A binder for this site on a YdbC family protein from Alkalihalobacillus faced a mixed chemical problem: the surface combined β-strand backbone, nonpolar and aromatic side chains, and charges of both signs. The starting point was a 90-residue minibinder. Every structure and outcome below reflects a structure prediction model's reading of the interface, not a laboratory measurement.

Target sequence: MLLKKIICTVRSGQEETFSIGQEQWKAIENCPGFIAQIGGWVKGRENVAMIAAAWDDLPSYKEFMENAHDPIYERTGQEGTIEKIEVRLDDSDGQGETILNEWLKSQNVSLEQEWSIGT

Starting binder sequence: MIFVELAMSRSLYLKLKENGGTVEYTLGRDENGNLVILRIYYNPEEDKALAVVVDENEDEDELEISWEEQDKYLEKAEELIELFENSSFW

In the starting model, the binder's second strand paired with the target strand spanning Ile85 to Leu89. Its second helix lay against target Leu58, Lys62 and Glu66, and its C-terminal Trp90 rested on target Tyr73, Ile82 and Ile85. Each mutant was made from, and compared with, the best design so far, called the working design.

## Mutant 1: Glu24Asn

Per the model, Glu24Asn probably lowered affinity for the target. This second-strand residue kept its backbone hydrogen bonds to target Val87 and Leu89 but exchanged a salt bridge with target Arg88 for a hydrogen bond to target Glu86, apparently a poor trade in this background.

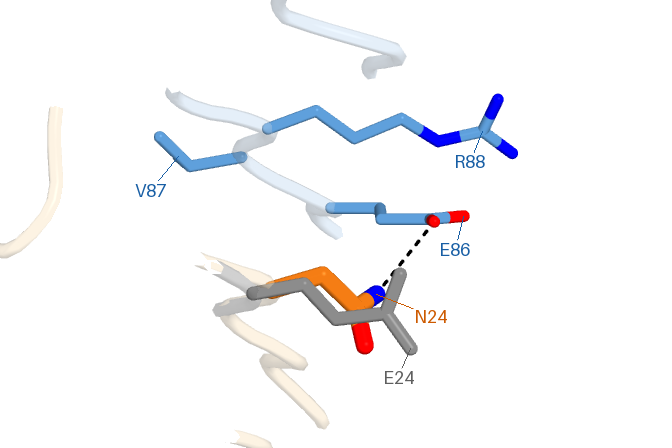
Glu24Asn beside target Glu86, Val87 and Arg88, with the old side chain gray, the new one orange and target residues blue. Throughout, dashed lines are the polar contacts of just the one model drawn; the text counts only contacts that most of the models share.

## Mutant 2: Tyr25Leu

With Tyr25Leu applied, predicted binding went down sharply. The tyrosine had extended from the second strand to both Leu58 and Leu89 of the target, whereas leucine reached only Leu89. Spanning the target's helix and strand seemed to require the larger ring.

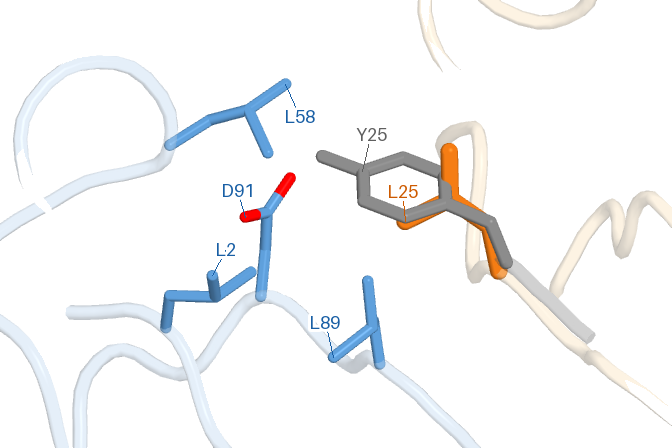
Tyr25Leu with target Leu2, Leu58, Leu89 and Asp91.

## Mutant 3: Ser88Lys

Predicted affinity following Ser88Lys turned out lower. In the C-terminal loop, lysine gained a salt bridge to target Glu74 and packing on target Tyr73, but gave up serine's side-chain hydrogen bond to target Asp70. That short-range bond may have been worth more than a flexible ion pair.

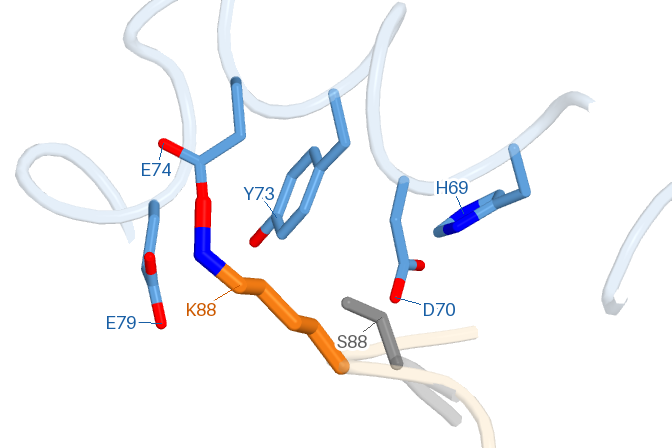
Ser88Lys with target His69, Asp70, Tyr73, Glu74 and Glu79.

## Mutant 4: Glu79Leu

Variant Glu79Leu showed a predicted loss of affinity. The glutamate, on the binder's second helix, had packed against target Lys62 and formed a salt bridge with it. Leucine made no persistent contact, suggesting that the charge was useful here.

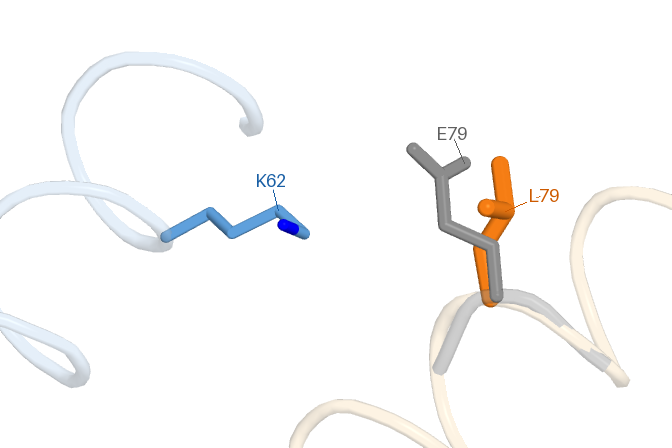
Glu79Leu with target Lys62.

## Mutant 5: Gly20Val

According to the model, Gly20Val probably weakened binding. Like glycine, valine in this loop only grazed the target around Lys84, while binder Ser88 lost its side-chain hydrogen bond to target Asp70. The β-branched residue may have constrained the loop without adding useful packing.

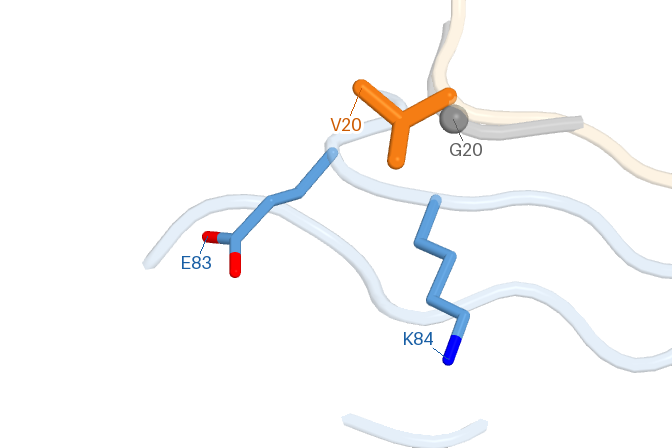
Gly20Val with target Glu83 and Lys84.

## Mutant 6: Gly20Leu + Glu24Asn

When Gly20Leu + Glu24Asn was applied, predicted binding went up. Leu20 packed on target Lys84, plausibly along the nonpolar part of its side chain, and Asn24 retained only the backbone pairing. Since Glu24Asn alone had been unfavorable, the leucine was the likely source of the gain, although it was never tested singly. Both mutations entered the working design.

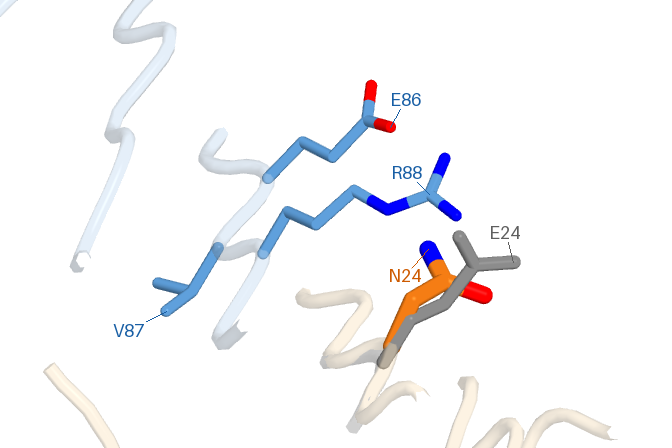
The Glu24Asn mutation of this pair, with target Glu86, Val87 and Arg88.

## Mutant 7: Ser87Lys

Computed affinity after Ser87Lys was much lower. Serine and lysine at this C-terminal loop position both packed on target Met65 and Glu66, so the contacts did not explain the drop.

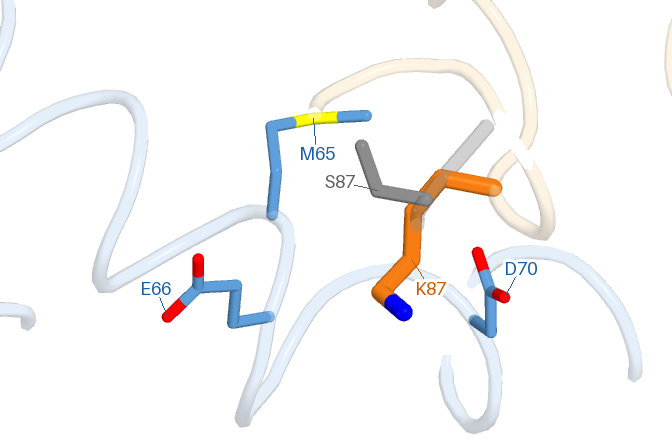
Ser87Lys with target Met65, Glu66 and Asp70.

## Mutant 8: Asn24Val

Variant Asn24Val was predicted to bind about as well as the working design, which kept Asn24. The backbone hydrogen bonds to target Val87 and Leu89 persisted. With the glutamate's salt bridge already gone, the choice between these neutral side chains appeared to matter little.

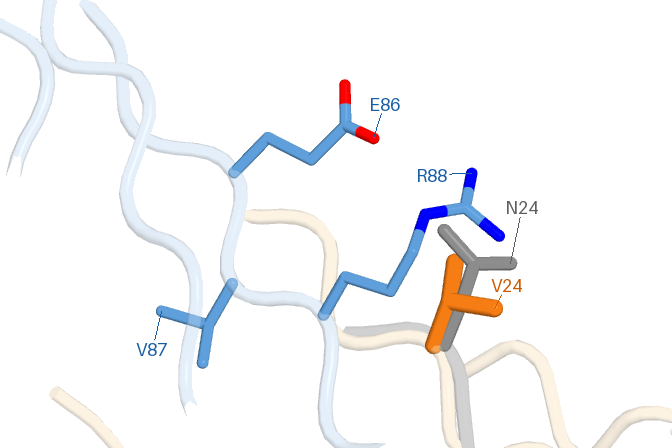
Asn24Val with target Glu86, Val87 and Arg88.

## Mutant 9: Trp90Tyr

Per the model, Trp90Tyr probably boosted affinity. The terminal tyrosine kept tryptophan's packing on target Ile6, Tyr73, Ile82 and Ile85, additionally reached target Cys8, Phe18 and Trp25, and hydrogen-bonded to target Gln22 and Gln78. The narrower ring seemed to sit deeper in this pocket, where the glutamines could satisfy its hydroxyl. Tyr90 was carried forward.

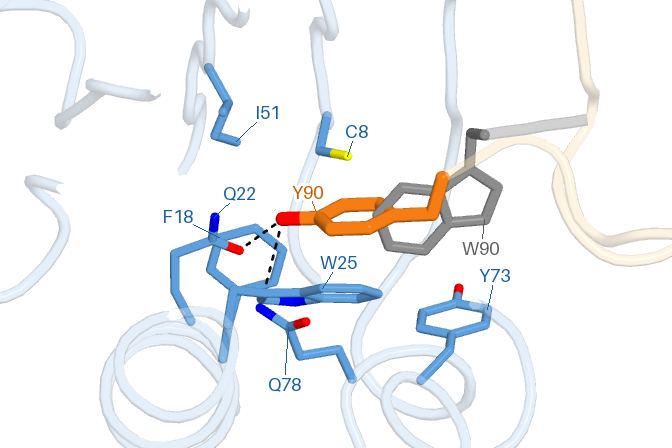
Trp90Tyr with target Cys8, Phe18, Gln22, Trp25, Ile51, Tyr73 and Gln78.

## Mutant 10: Gly21Leu

With Gly21Leu in place, predicted binding fell steeply. Glycine near the start of the second strand had only brushed target Ile85. Leucine packed on target Val87, but binder Asn19 lost its hydrogen bonds to the backbone of target Ile82 and Ile85. The added bulk probably pushed the binder out of position.

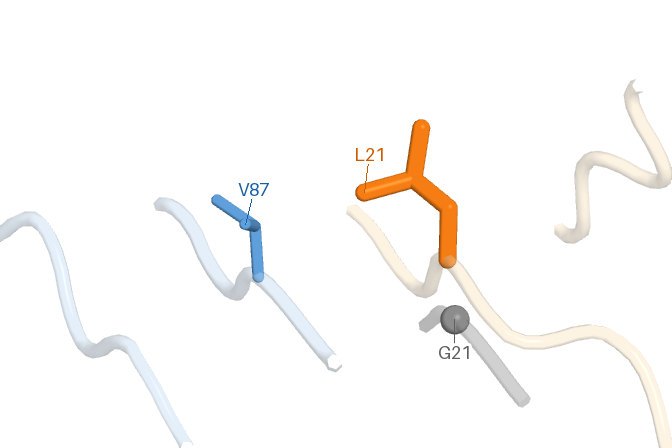
Gly21Leu with target Val87, the old binder superimposed on the new pose.

## Mutant 11: Asn24Val + Ser87Lys

Modelled affinity following Asn24Val + Ser87Lys turned out lower. Val24 added packing on target Arg88 and Lys87 formed a salt bridge with target Asp70, but binder Val23, Tyr25 and Thr26 each lost packing. The earlier single mutants pointed to the lysine as the likelier cause.

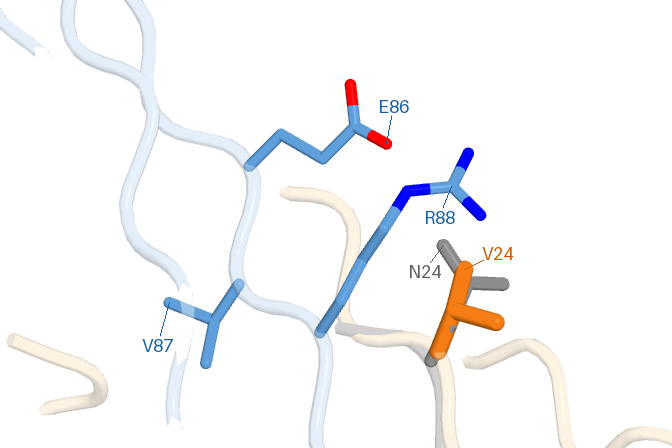
The Asn24Val mutation of this pair, with target Glu86, Val87 and Arg88.

## Mutant 12: Ile37Val

Variant Ile37Val left predicted affinity essentially unchanged and was not adopted. The isoleucine, on the binder's third strand, had made only glancing contact with target Arg88, so shortening it presumably removed little of value.

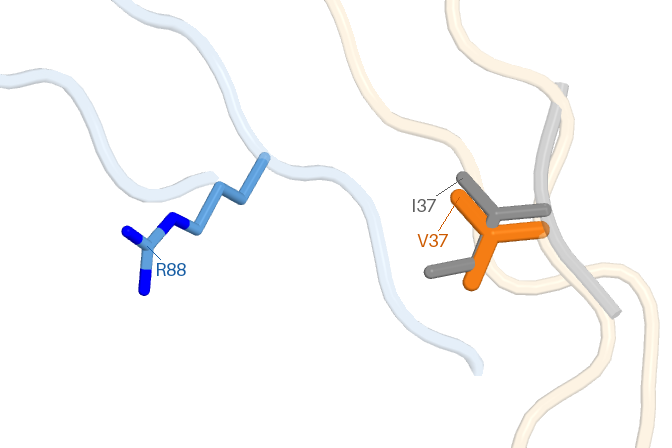
Ile37Val with target Arg88.

## Mutant 13: Thr22Ile + Thr26Lys

In the model, Thr22Ile + Thr26Lys lowered affinity greatly. Both second-strand positions kept their backbone pairing. Ile22 packed on target Glu86, Lys26 replaced a hydrogen bond to target Asp90 with a salt bridge, and binder Val23 lost contact with target Val87. These modest shifts did not account for so large a decline, and neither mutation could be singled out.

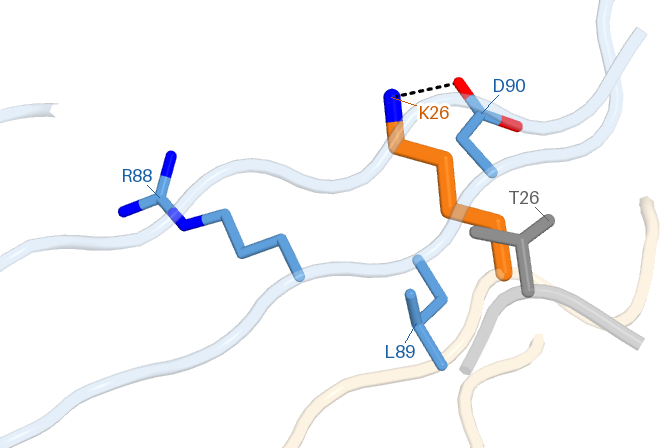
The Thr26Lys mutation of this pair, with target Arg88, Leu89 and Asp90.

## Mutant 14: Phe89Tyr

When Phe89Tyr was introduced, predicted binding rose. This C-terminal loop residue kept its backbone hydrogen bond to target Lys4 and now packed on target Ile85. The hydroxyl had no evident partner on the target, so the benefit may have come from a better-seated ring. Tyr89 joined the working design.

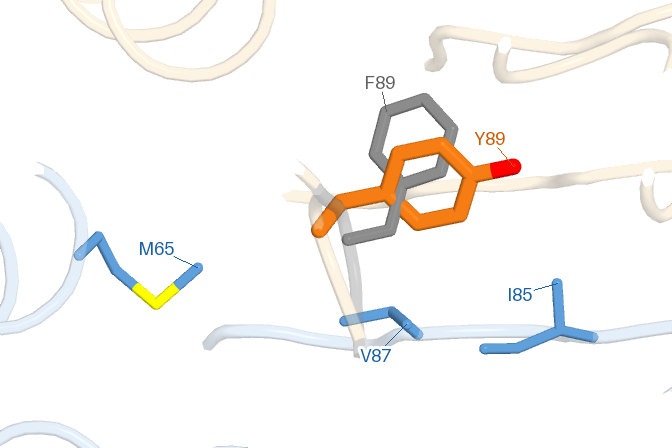
Phe89Tyr with target Met65, Ile85 and Val87.

## Mutant 15: Thr22Ile + Thr26Lys

Predicted affinity following Thr22Ile + Thr26Lys, now in the Tyr89 background, was again far lower. The threonines had paired with the target strand, with Thr22 also packing on target Glu86 and Thr26 hydrogen-bonding to target Asp90. The model could not place the mutant reliably, so its contacts could not be interpreted.

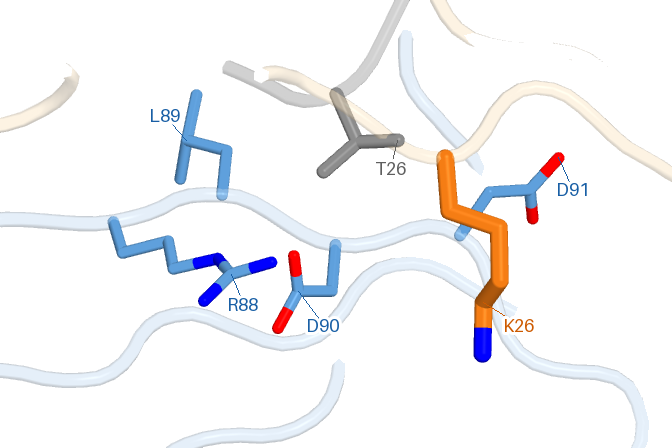
The Thr26Lys mutation of this pair, with target Arg88, Leu89, Asp90 and Asp91.

## Mutant 16: Gly21Leu + Ser87Lys

Variant Gly21Leu + Ser87Lys showed a large predicted loss of affinity. Leu21 packed on target Ile85, and binder Asn19 again lost its hold on target Ile82 and Ile85. Position 87 moved from the vicinity of target Met65 and Asp70 to the fringe of target Glu79, suggesting a shifted pose. Each mutation had been unfavorable alone, and their shares here were unresolved.

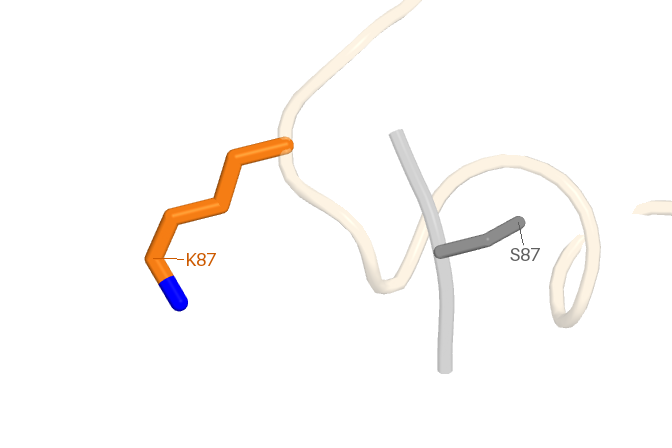
The Ser87Lys mutation of this pair, with the old binder superimposed on the new pose and no target residue near enough to draw.

## Mutant 17: Met1Gly

Per the model, Met1Gly probably did not alter affinity. Neither residue at the start of the binder's first strand made lasting contact with the target, and Met1 was retained.

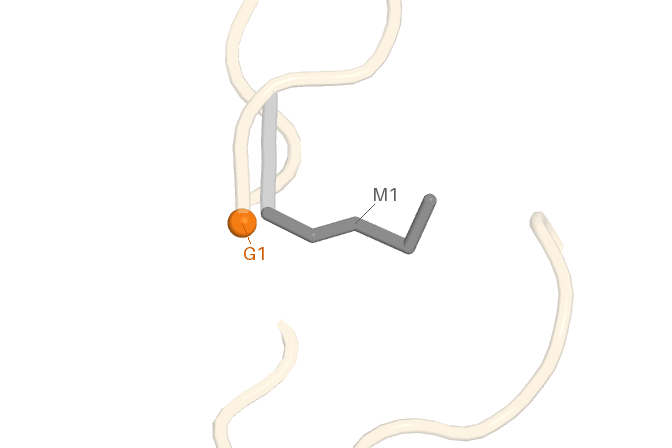
Met1Gly, with no target residue near enough to draw.

## Mutant 18: Ser87Lys

With Ser87Lys applied to the current working design, predicted binding went down. Serine had only skirted the target, whereas lysine packed on target Glu66 and Asp70 and hydrogen-bonded to the Glu66 backbone. However, binder Ser88 lost its side-chain hydrogen bonds to target His69 and Asp70. Lysine's contacts varied between backgrounds, so no single lost interaction explained its recurring cost.

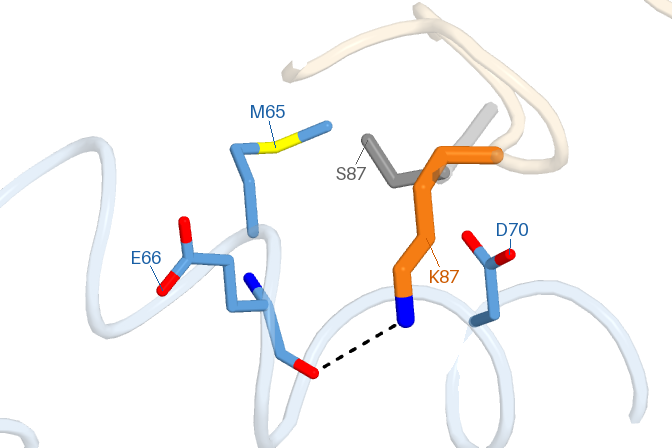
Ser87Lys with target Met65, Glu66 and Asp70.

## Mutant 19: Lys76Asn

Computed affinity following Lys76Asn was about the same, and the mutation was not kept. This second-helix lysine had lain at the margin of target Leu58 and Asp91. Asparagine made no sustained contact, consistent with a peripheral position.

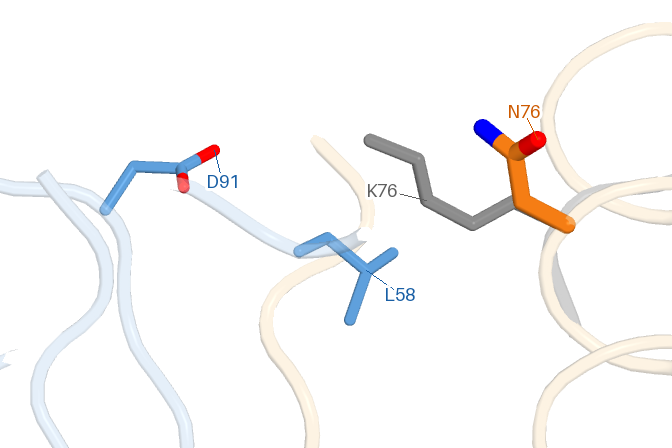
Lys76Asn with target Leu58 and Asp91.

## Final design and requirements of the site

The best design was mutant 14, carrying Gly20Leu + Glu24Asn + Phe89Tyr + Trp90Tyr. It was predicted to bind far better than the starting design, and its interface was modelled with confidence.

Final binder sequence: MIFVELAMSRSLYLKLKENLGTVNYTLGRDENGNLVILRIYYNPEEDKALAVVVDENEDEDELEISWEEQDKYLEKAEELIELFENSSYY

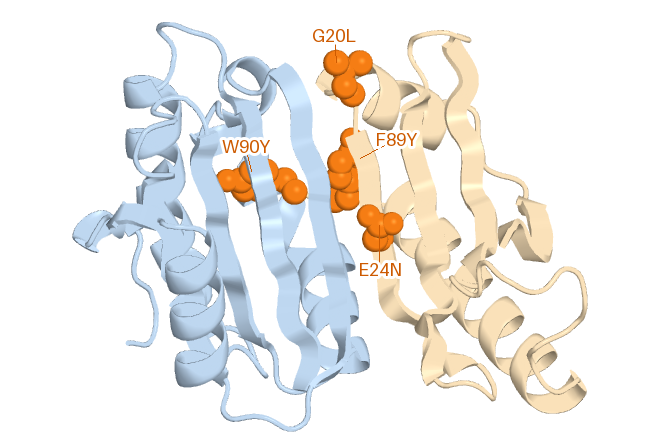
The final complex, with the target pale blue, the binder pale orange and side chains that differ from the start shown as orange spheres.

The predictions favored backbone pairing of binder positions 22, 24 and 26 with target Ile85, Val87 and Leu89, extended by Asn19. Around this strand, they favored leucine over valine at 20 for reaching target Lys84, glycine at 21, and a large aromatic at 25 spanning target Leu58 and Leu89. Position 24 accepted asparagine or valine once Leu20 was present, although glutamate had been preferred to asparagine before that.

At the C-terminus, the predictions favored tyrosine at 90, offering both a ring and a hydroxyl to the pocket containing target Phe18, Gln22, Trp25 and Gln78. They also favored tyrosine at 89 against target Ile85 and a small hydrogen-bonding serine at 88 beside target His69 and Asp70. On the second helix, Leu83 and Phe84 supplied nonpolar packing, and glutamate was preferred to leucine at 79, near target Lys62.

The changes to avoid, by these predictions, were bulk at 21, a smaller aliphatic residue at 25, lysine at 87 or 88, and the pairing of Ile22 with Lys26. New salt bridges to the target's acidic residues never coincided with a predicted gain, and the peripheral mutations at 1, 37 and 76 made little difference.